The target was ribosomal RNA large subunit methyltransferase H from Alphaproteobacteria.

Target sequence: MQITVAAVGRMKSSPAAQQWQDYAKRLTWPISLKEVEMRKKLPEAQMVLGEAELLSAAVPVDALLIALDPVGKSLSSEAFAAQMQRWMSDGQSQFAFVIGGAGGLAAGLVARARFKLSLSEMTWPHMLARVMLIEQLYRAQCILTKHPYHR

Starting minibinder sequence: NYSIEELQEVLQELYSRLVELFEAGDPDAMRQFGAAEEIDVLIEEGDEEAIRLFSRAVRRVRGLSPREAADILAELAVEIMREIRRHRHHHH

Predicted starting complex, target first:
Amino acid sequence: MQITVAAVGRMKSSPAAQQWQDYAKRLTWPISLKEVEMRKKLPEAQMVLGEAELLSAAVPVDALLIALDPVGKSLSSEAFAAQMQRWMSDGQSQFAFVIGGAGGLAAGLVARARFKLSLSEMTWPHMLARVMLIEQLYRAQCILTKHPYHR
Amino acid sequence: NYSIEELQEVLQELYSRLVELFEAGDPDAMRQFGAAEEIDVLIEEGDEEAIRLFSRAVRRVRGLSPREAADILAELAVEIMREIRRHRHHHH
């Protein structure tokens, strides 16, 4: 079982980085964060396309690809845990979540994803999205193991 | 040889065309964009091999319409980056 989170933008030593590390330490599922960033400053449409190439290169080619997309499918924490369990039970061992930058994910990358996940219909800063994701991954683990973190 | 500024102007036209191709569903556009961006970074840093190879490519498309030139340069960008990576892999 291995999870890759590929995300545009570097947290560095921000509070978001501390929260990521705290949840990563509690997760028993192996997880890695691949931060990508365009080296050139280009107009938004070009940035979005370049970021999609970087995100695609950062994930394992055989991983089940999940795109974080505001218009994707919203799941309860219990439904998300159940979906993760179904994929694992079907033999899926590598997962990749991709999170776009300020301009969002390129439509072509979203179209390639096996699943489009929405963490909320509300708009969130992209830096917070990865923290929300790892918190929900930890919560999903707790649901599946009946840990009291999730009531 | 072309100046860094002239090559960067060509790259800006190439980026614009690659966004158009990507939006039209071209399966190679994302990879070609990545190669073009890598070349752009190397040229900005003054990398002599990248400047030489991309100048040669620009010269080969001289006289073509901007659209035809960009389409050919998109393919050549991938080849140029393969050549640069292969060359540097063998120089360690």

All structures and outcomes described here were predicted by computer, and none was measured in a laboratory.

## Mutant 1

The binder substitutions Y15E and D40Y sharply reduced predicted binding. Y15, on the first helix, had packed against target L42 and Q46, while D40, on the second, had formed a salt bridge with target K40. The mutant could not be placed reliably, perhaps because both the ring at 15 and the charge at 40 were gone.

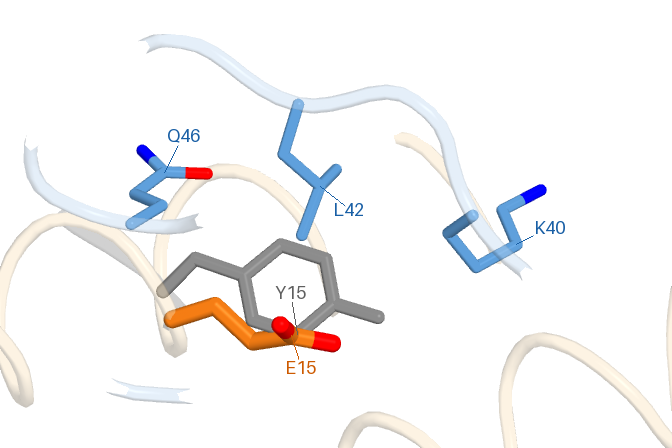
Y15E overlaid on the parent pose near target K40, L42 and Q46, with the old side chain gray, the new one orange and target residues blue. Dashes in these pictures mark polar contacts in a single prediction; the text follows the consensus of the predictions, so the two can differ.

## Mutant 2

With N1Q, M30R and E37L, computed binding went far down. Binder M30 had lain against target L49, A52, E53 and S56, a partly nonpolar surface that may suit arginine poorly. Leucine also could not reproduce the hydrogen bond from binder E37 to the target K40 backbone. N1 had made no lasting contact, and the new pose was uncertain.

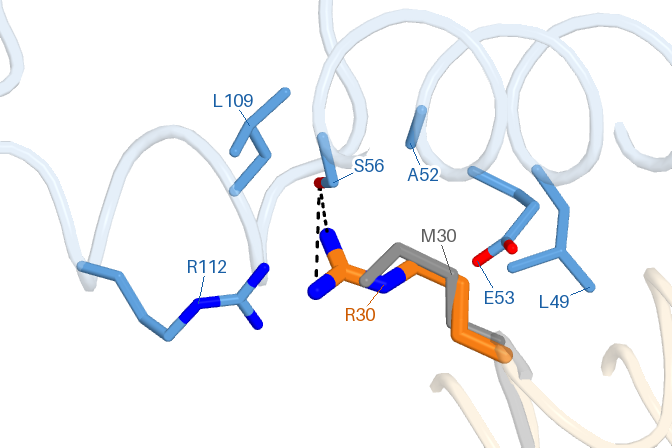
M30R beside target L49, A52, E53, S56, L109 and R112.

## Mutant 3

Together, M30Y, F33N and G34N were predicted to be severely damaging. Binder F33 had covered target L42, Q46, L49 and G50, which a small, polar asparagine probably could not do. No dependable pose emerged, and the neighboring substitutions on the second helix may have contributed.

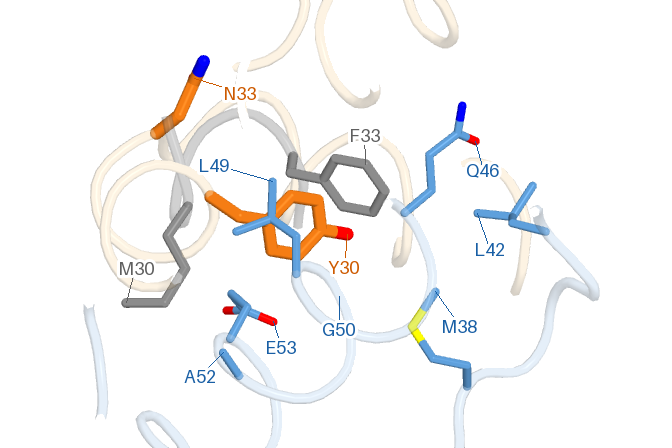
M30Y and F33N overlaid on the parent pose, with target M38, L42, Q46, L49, G50, A52 and E53.

## Mutant 4

Predicted affinity decreased steeply with Y15P, L18F and M30A. The binder's placement was unresolved, but proline could have distorted its first helix, and alanine offered little to replace methionine against target L49 and A52. Binder L18 had only grazed L49.

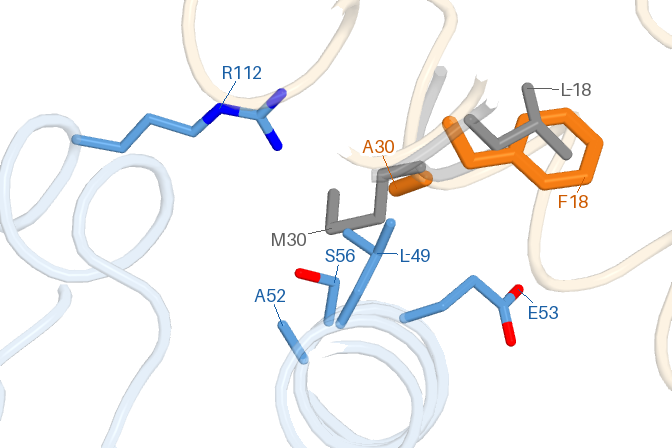
M30A and L18F on the parent pose, with target L49, A52, E53, S56 and R112.

## Mutant 5

Combining Y15V, F22I and D40Q greatly reduced predicted binding and left the pose in doubt. The binder lost the rings that had met target L42 and Q46 (Y15) and target L49, A106 and G108 (F22). Neutral glutamine could not keep the salt bridge to target K40. Any of these losses might have mattered.

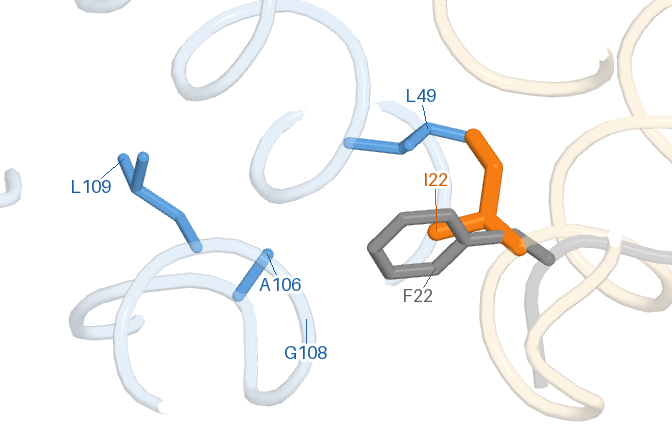
F22I on the parent pose, with target L49, A106, G108 and L109.

## Mutant 6

S16D, F22A and D40E sent computed binding far down. No reliable complex was obtained, but alanine at binder position 22 plausibly gave up packing against target L49 without offering a polar interaction in exchange. D40E preserved the charge facing target K40, whereas S16D added one near target Q46.

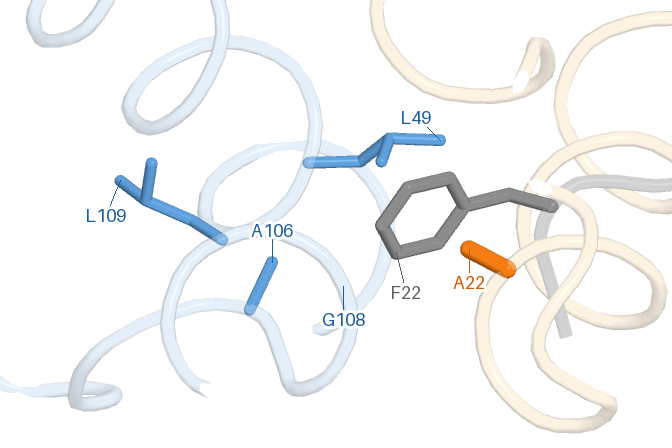
F22A beside target L49, A106, G108 and L109.

## Mutant 7

The pair E13R and F33M was predicted to be highly damaging. Binder E13 had no persistent target contact, while F33M exchanged the ring against target L42, Q46, L49 and G50 for a flexible chain. The pose was uncertain, and the effect of this exchange could not be separated from that of the charge reversal.

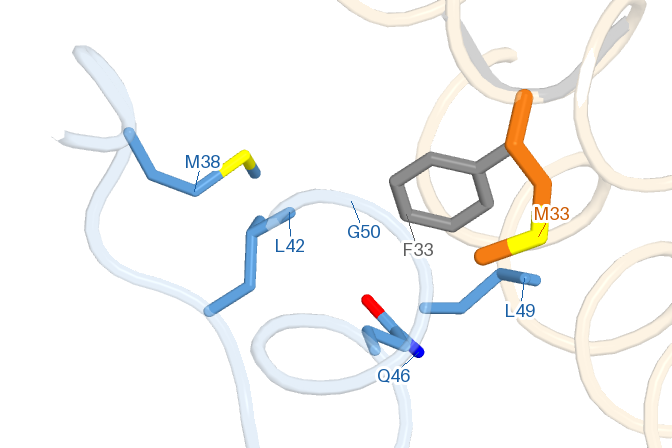
F33M on the parent pose, with target M38, L42, Q46, L49 and G50.

## Mutant 8

With Y15F, F22D and M30I, predicted affinity increased greatly. Binder D22 still touched target L49, as phenylalanine had, but now hydrogen-bonded to the backbone of target A107 and G108. These residues begin a helix, where exposed amide groups typically welcome a carboxylate.

Binder I30 kept target L49, A52 and E53 and traded S56 for G108 and L109, a less polar setting suited to isoleucine. F15 retained target Q46 but lost L42, and binder S16 gained a hydrogen bond to Q46. Meanwhile, binder E37 lost its contacts with target K40, and D40 stopped packing against that lysine. No substitution could be credited alone, and all three were carried forward in the new parent sequence.

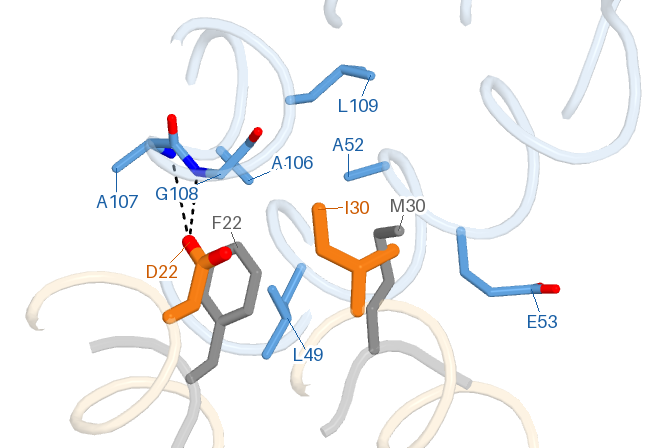
M30I and F22D among target L49, A52, E53, A106, A107, G108 and L109.

## Mutant 9

D22E, F33W and E37A strongly reduced predicted binding relative to the new parent sequence. Binder E22 kept the backbone hydrogen bonds, and W33 added target E53 to the contacts of phenylalanine. However, A37 no longer reached target M38, and binder F15 lost target Q46. These losses may have outweighed the larger ring's extra contact.

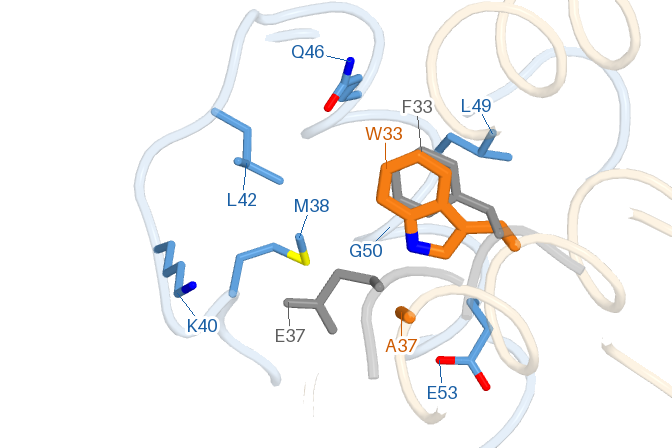
F33W and E37A with target M38, K40, L42, Q46, L49, G50 and E53.

## Mutant 10

Computed binding went down sharply with Q12S and A29L, and the binder had no well-defined placement. Its Q12 and A29 had merely brushed target Q46 and L49, respectively, so the contacts did not explain the result.

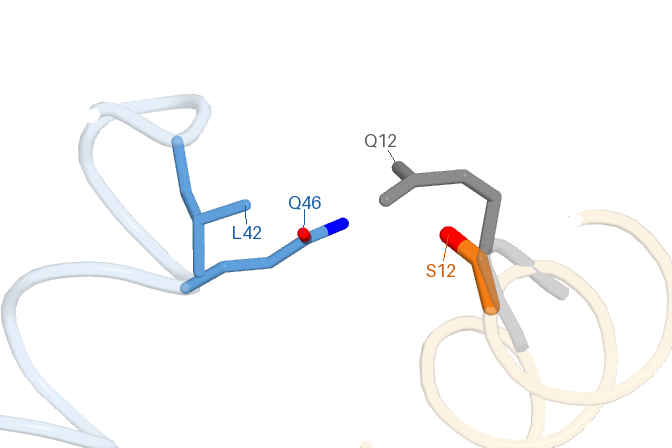
Q12S on the parent pose, with target L42 and Q46.

## Mutant 11

F15Y, D22M and F33N were predicted to be very damaging. Methionine could not replace the hydrogen bonds from binder D22 to target A107 and G108, and asparagine again removed nonpolar bulk facing target L49. Both were plausible causes, although the mutant gave no trustworthy pose.

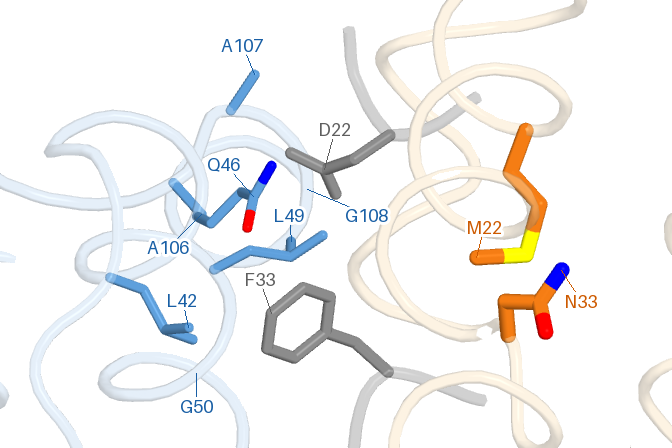
F33N and D22M on the parent pose, with target L42, Q46, L49, G50, A106, A107 and G108.

## Mutant 12

Q8T, R31N and G34A produced a large decrease in predicted affinity. Binder A34 rested against target E53, which glycine had scarcely reached, and position 31 remained peripheral. T8 lost a marginal contact with target K40, and binder S16 lost its hydrogen bond to target Q46. These modest changes did not clearly account for so large an effect.

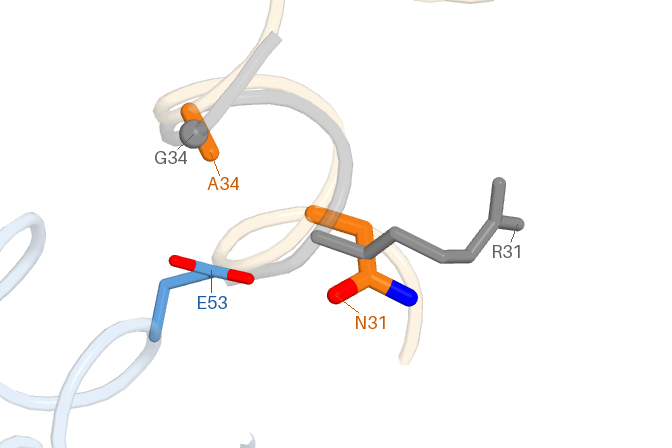
G34A and R31N beside target E53.

## Mutant 13

Predicted binding was much reduced by F33Y and E44D, and the pose became unreliable. The added hydroxyl may have fitted poorly near target L49 and G50, or the shorter acid may have strained the salt bridge that binder E44 had made with target K40.

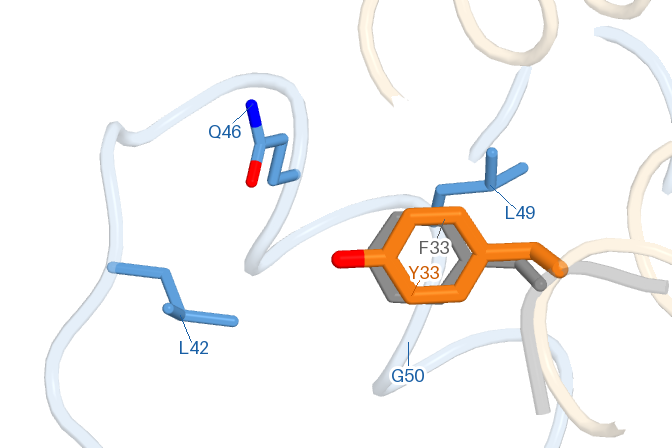
F33Y beside target L42, Q46, L49 and G50.

## Mutant 14

After L18F, D22E and E38G, computed binding went far down, with no settled pose. Glutamate at 22 had preserved the backbone hydrogen bonds in mutant 9, so their loss could not be assumed. Binder F18 might have crowded target L49, and glycine, replacing a residue that only skimmed target R39, might have loosened the second helix.

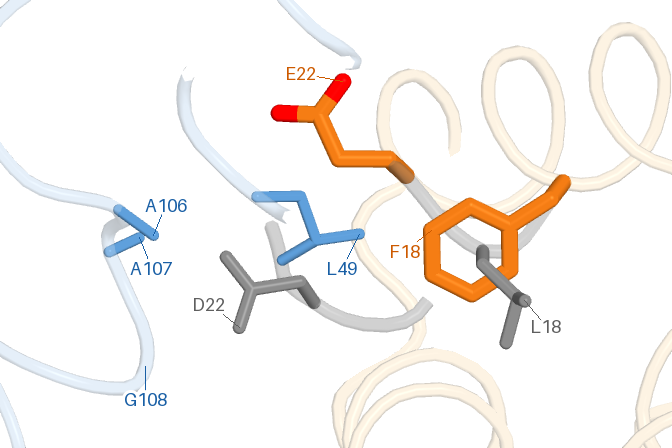
D22E and L18F on the parent pose, with target L49, A106, A107 and G108.

## Mutant 15

The pair F33M and E37V was predicted to be advantageous. Binder M33 kept target Q46 and L49 but gave up L42 and G50. V37 touched target M38, as glutamate had, offering that methionine a nonpolar partner. New packing joined binder F15 to target L42, V19 to target L49 and D40 to target K40, although I30 lost L49.

F33M had also appeared in mutant 7, so the outcome apparently depended on the accompanying sequence. Both substitutions were carried into the parent sequence.

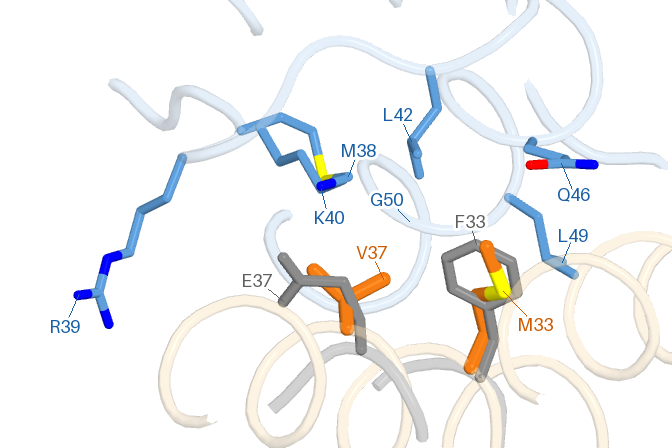
F33M and E37V with target M38, R39, K40, L42, Q46, L49 and G50.

## Mutant 16

L18I, M33T and G34M decreased predicted affinity drastically. Short, polar threonine probably could not match the reach of binder M33 toward target Q46 and L49. With the placement unclear, effects of branching at 18 or added bulk at 34 could not be excluded.

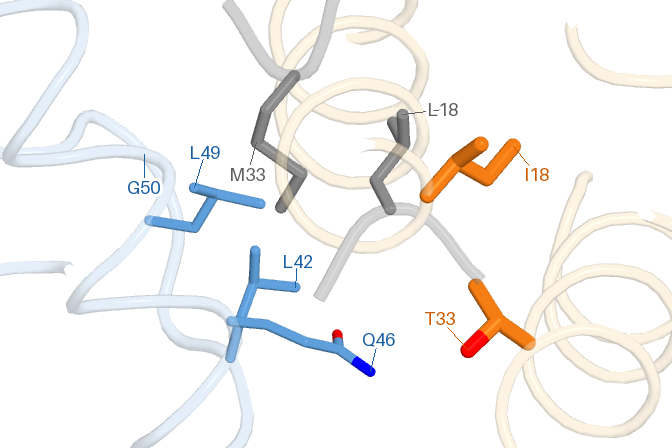
M33T and L18I on the parent pose, with target L42, Q46, L49 and G50.

## Mutant 17

With F15Q and G34H, predicted binding was greatly reduced. Binder Q15 kept target Q46 but lost L42, while H34 gained packing against target E53 and I30 regained target L49. Losing the aromatic contact with leucine may have outweighed these gains, though histidine could also have been unfavorable.

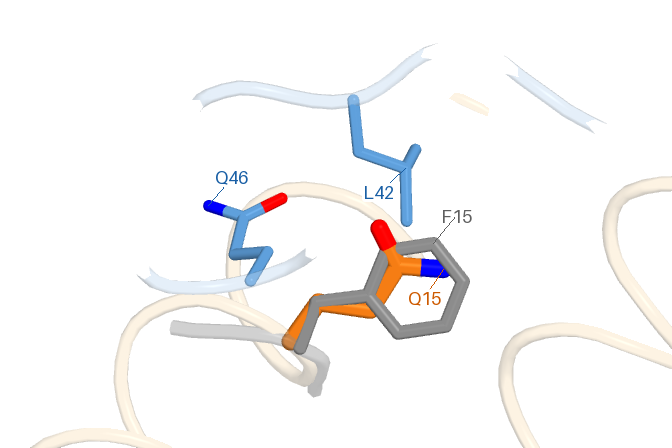
F15Q beside target L42 and Q46.

## The resulting design

Mutant 15 was the best design overall. It carried Y15F, F22D, M30I, F33M and E37V, and its predicted binding was far above that of the starting sequence.

Final sequence: NYSIEELQEVLQELFSRLVELDEAGDPDAIRQMGAAVEIDVLIEEGDEEAIRLFSRAVRRVRGLSPREAADILAELAVEIMREIRRHRHHHH

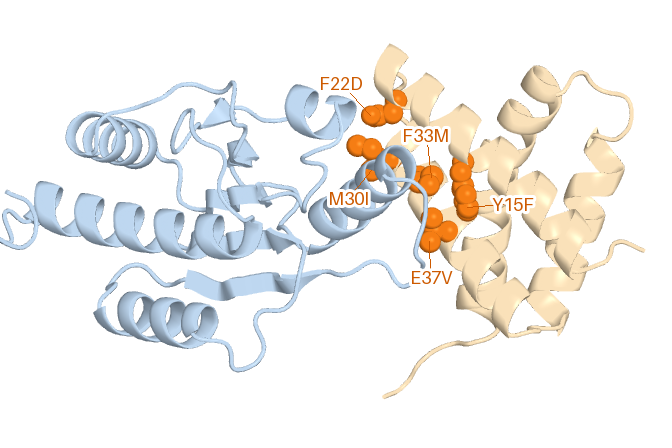
The final complex, with the target pale blue, the binder pale orange and side chains that differ from the start as orange spheres.

For this target, the predictions favored nonpolar packing flanked by polar anchors. On the binder's first helix, this meant aromatic F15 against target L42 and Q46, S16 hydrogen-bonded to Q46, and compact V19 against target A45, Q46 and L49. The short acid D22 engaged the backbone of target A107 and G108. On the second helix, it meant hydrophobic I30 against target A52, E53, G108 and L109, M33 against target Q46 and L49, and valines at 37 and 41 against target M38 and R39, respectively. Acidic D40 and E44 paired with target K40.

The predictions disfavored mutants with a nonaromatic residue at binder position 15, a polar residue or a ring larger than phenylalanine at 33, or no acid at 40, as well as those replacing L18, D22 or G34. Because every mutant combined substitutions, these preferences remained inferences about the individual positions.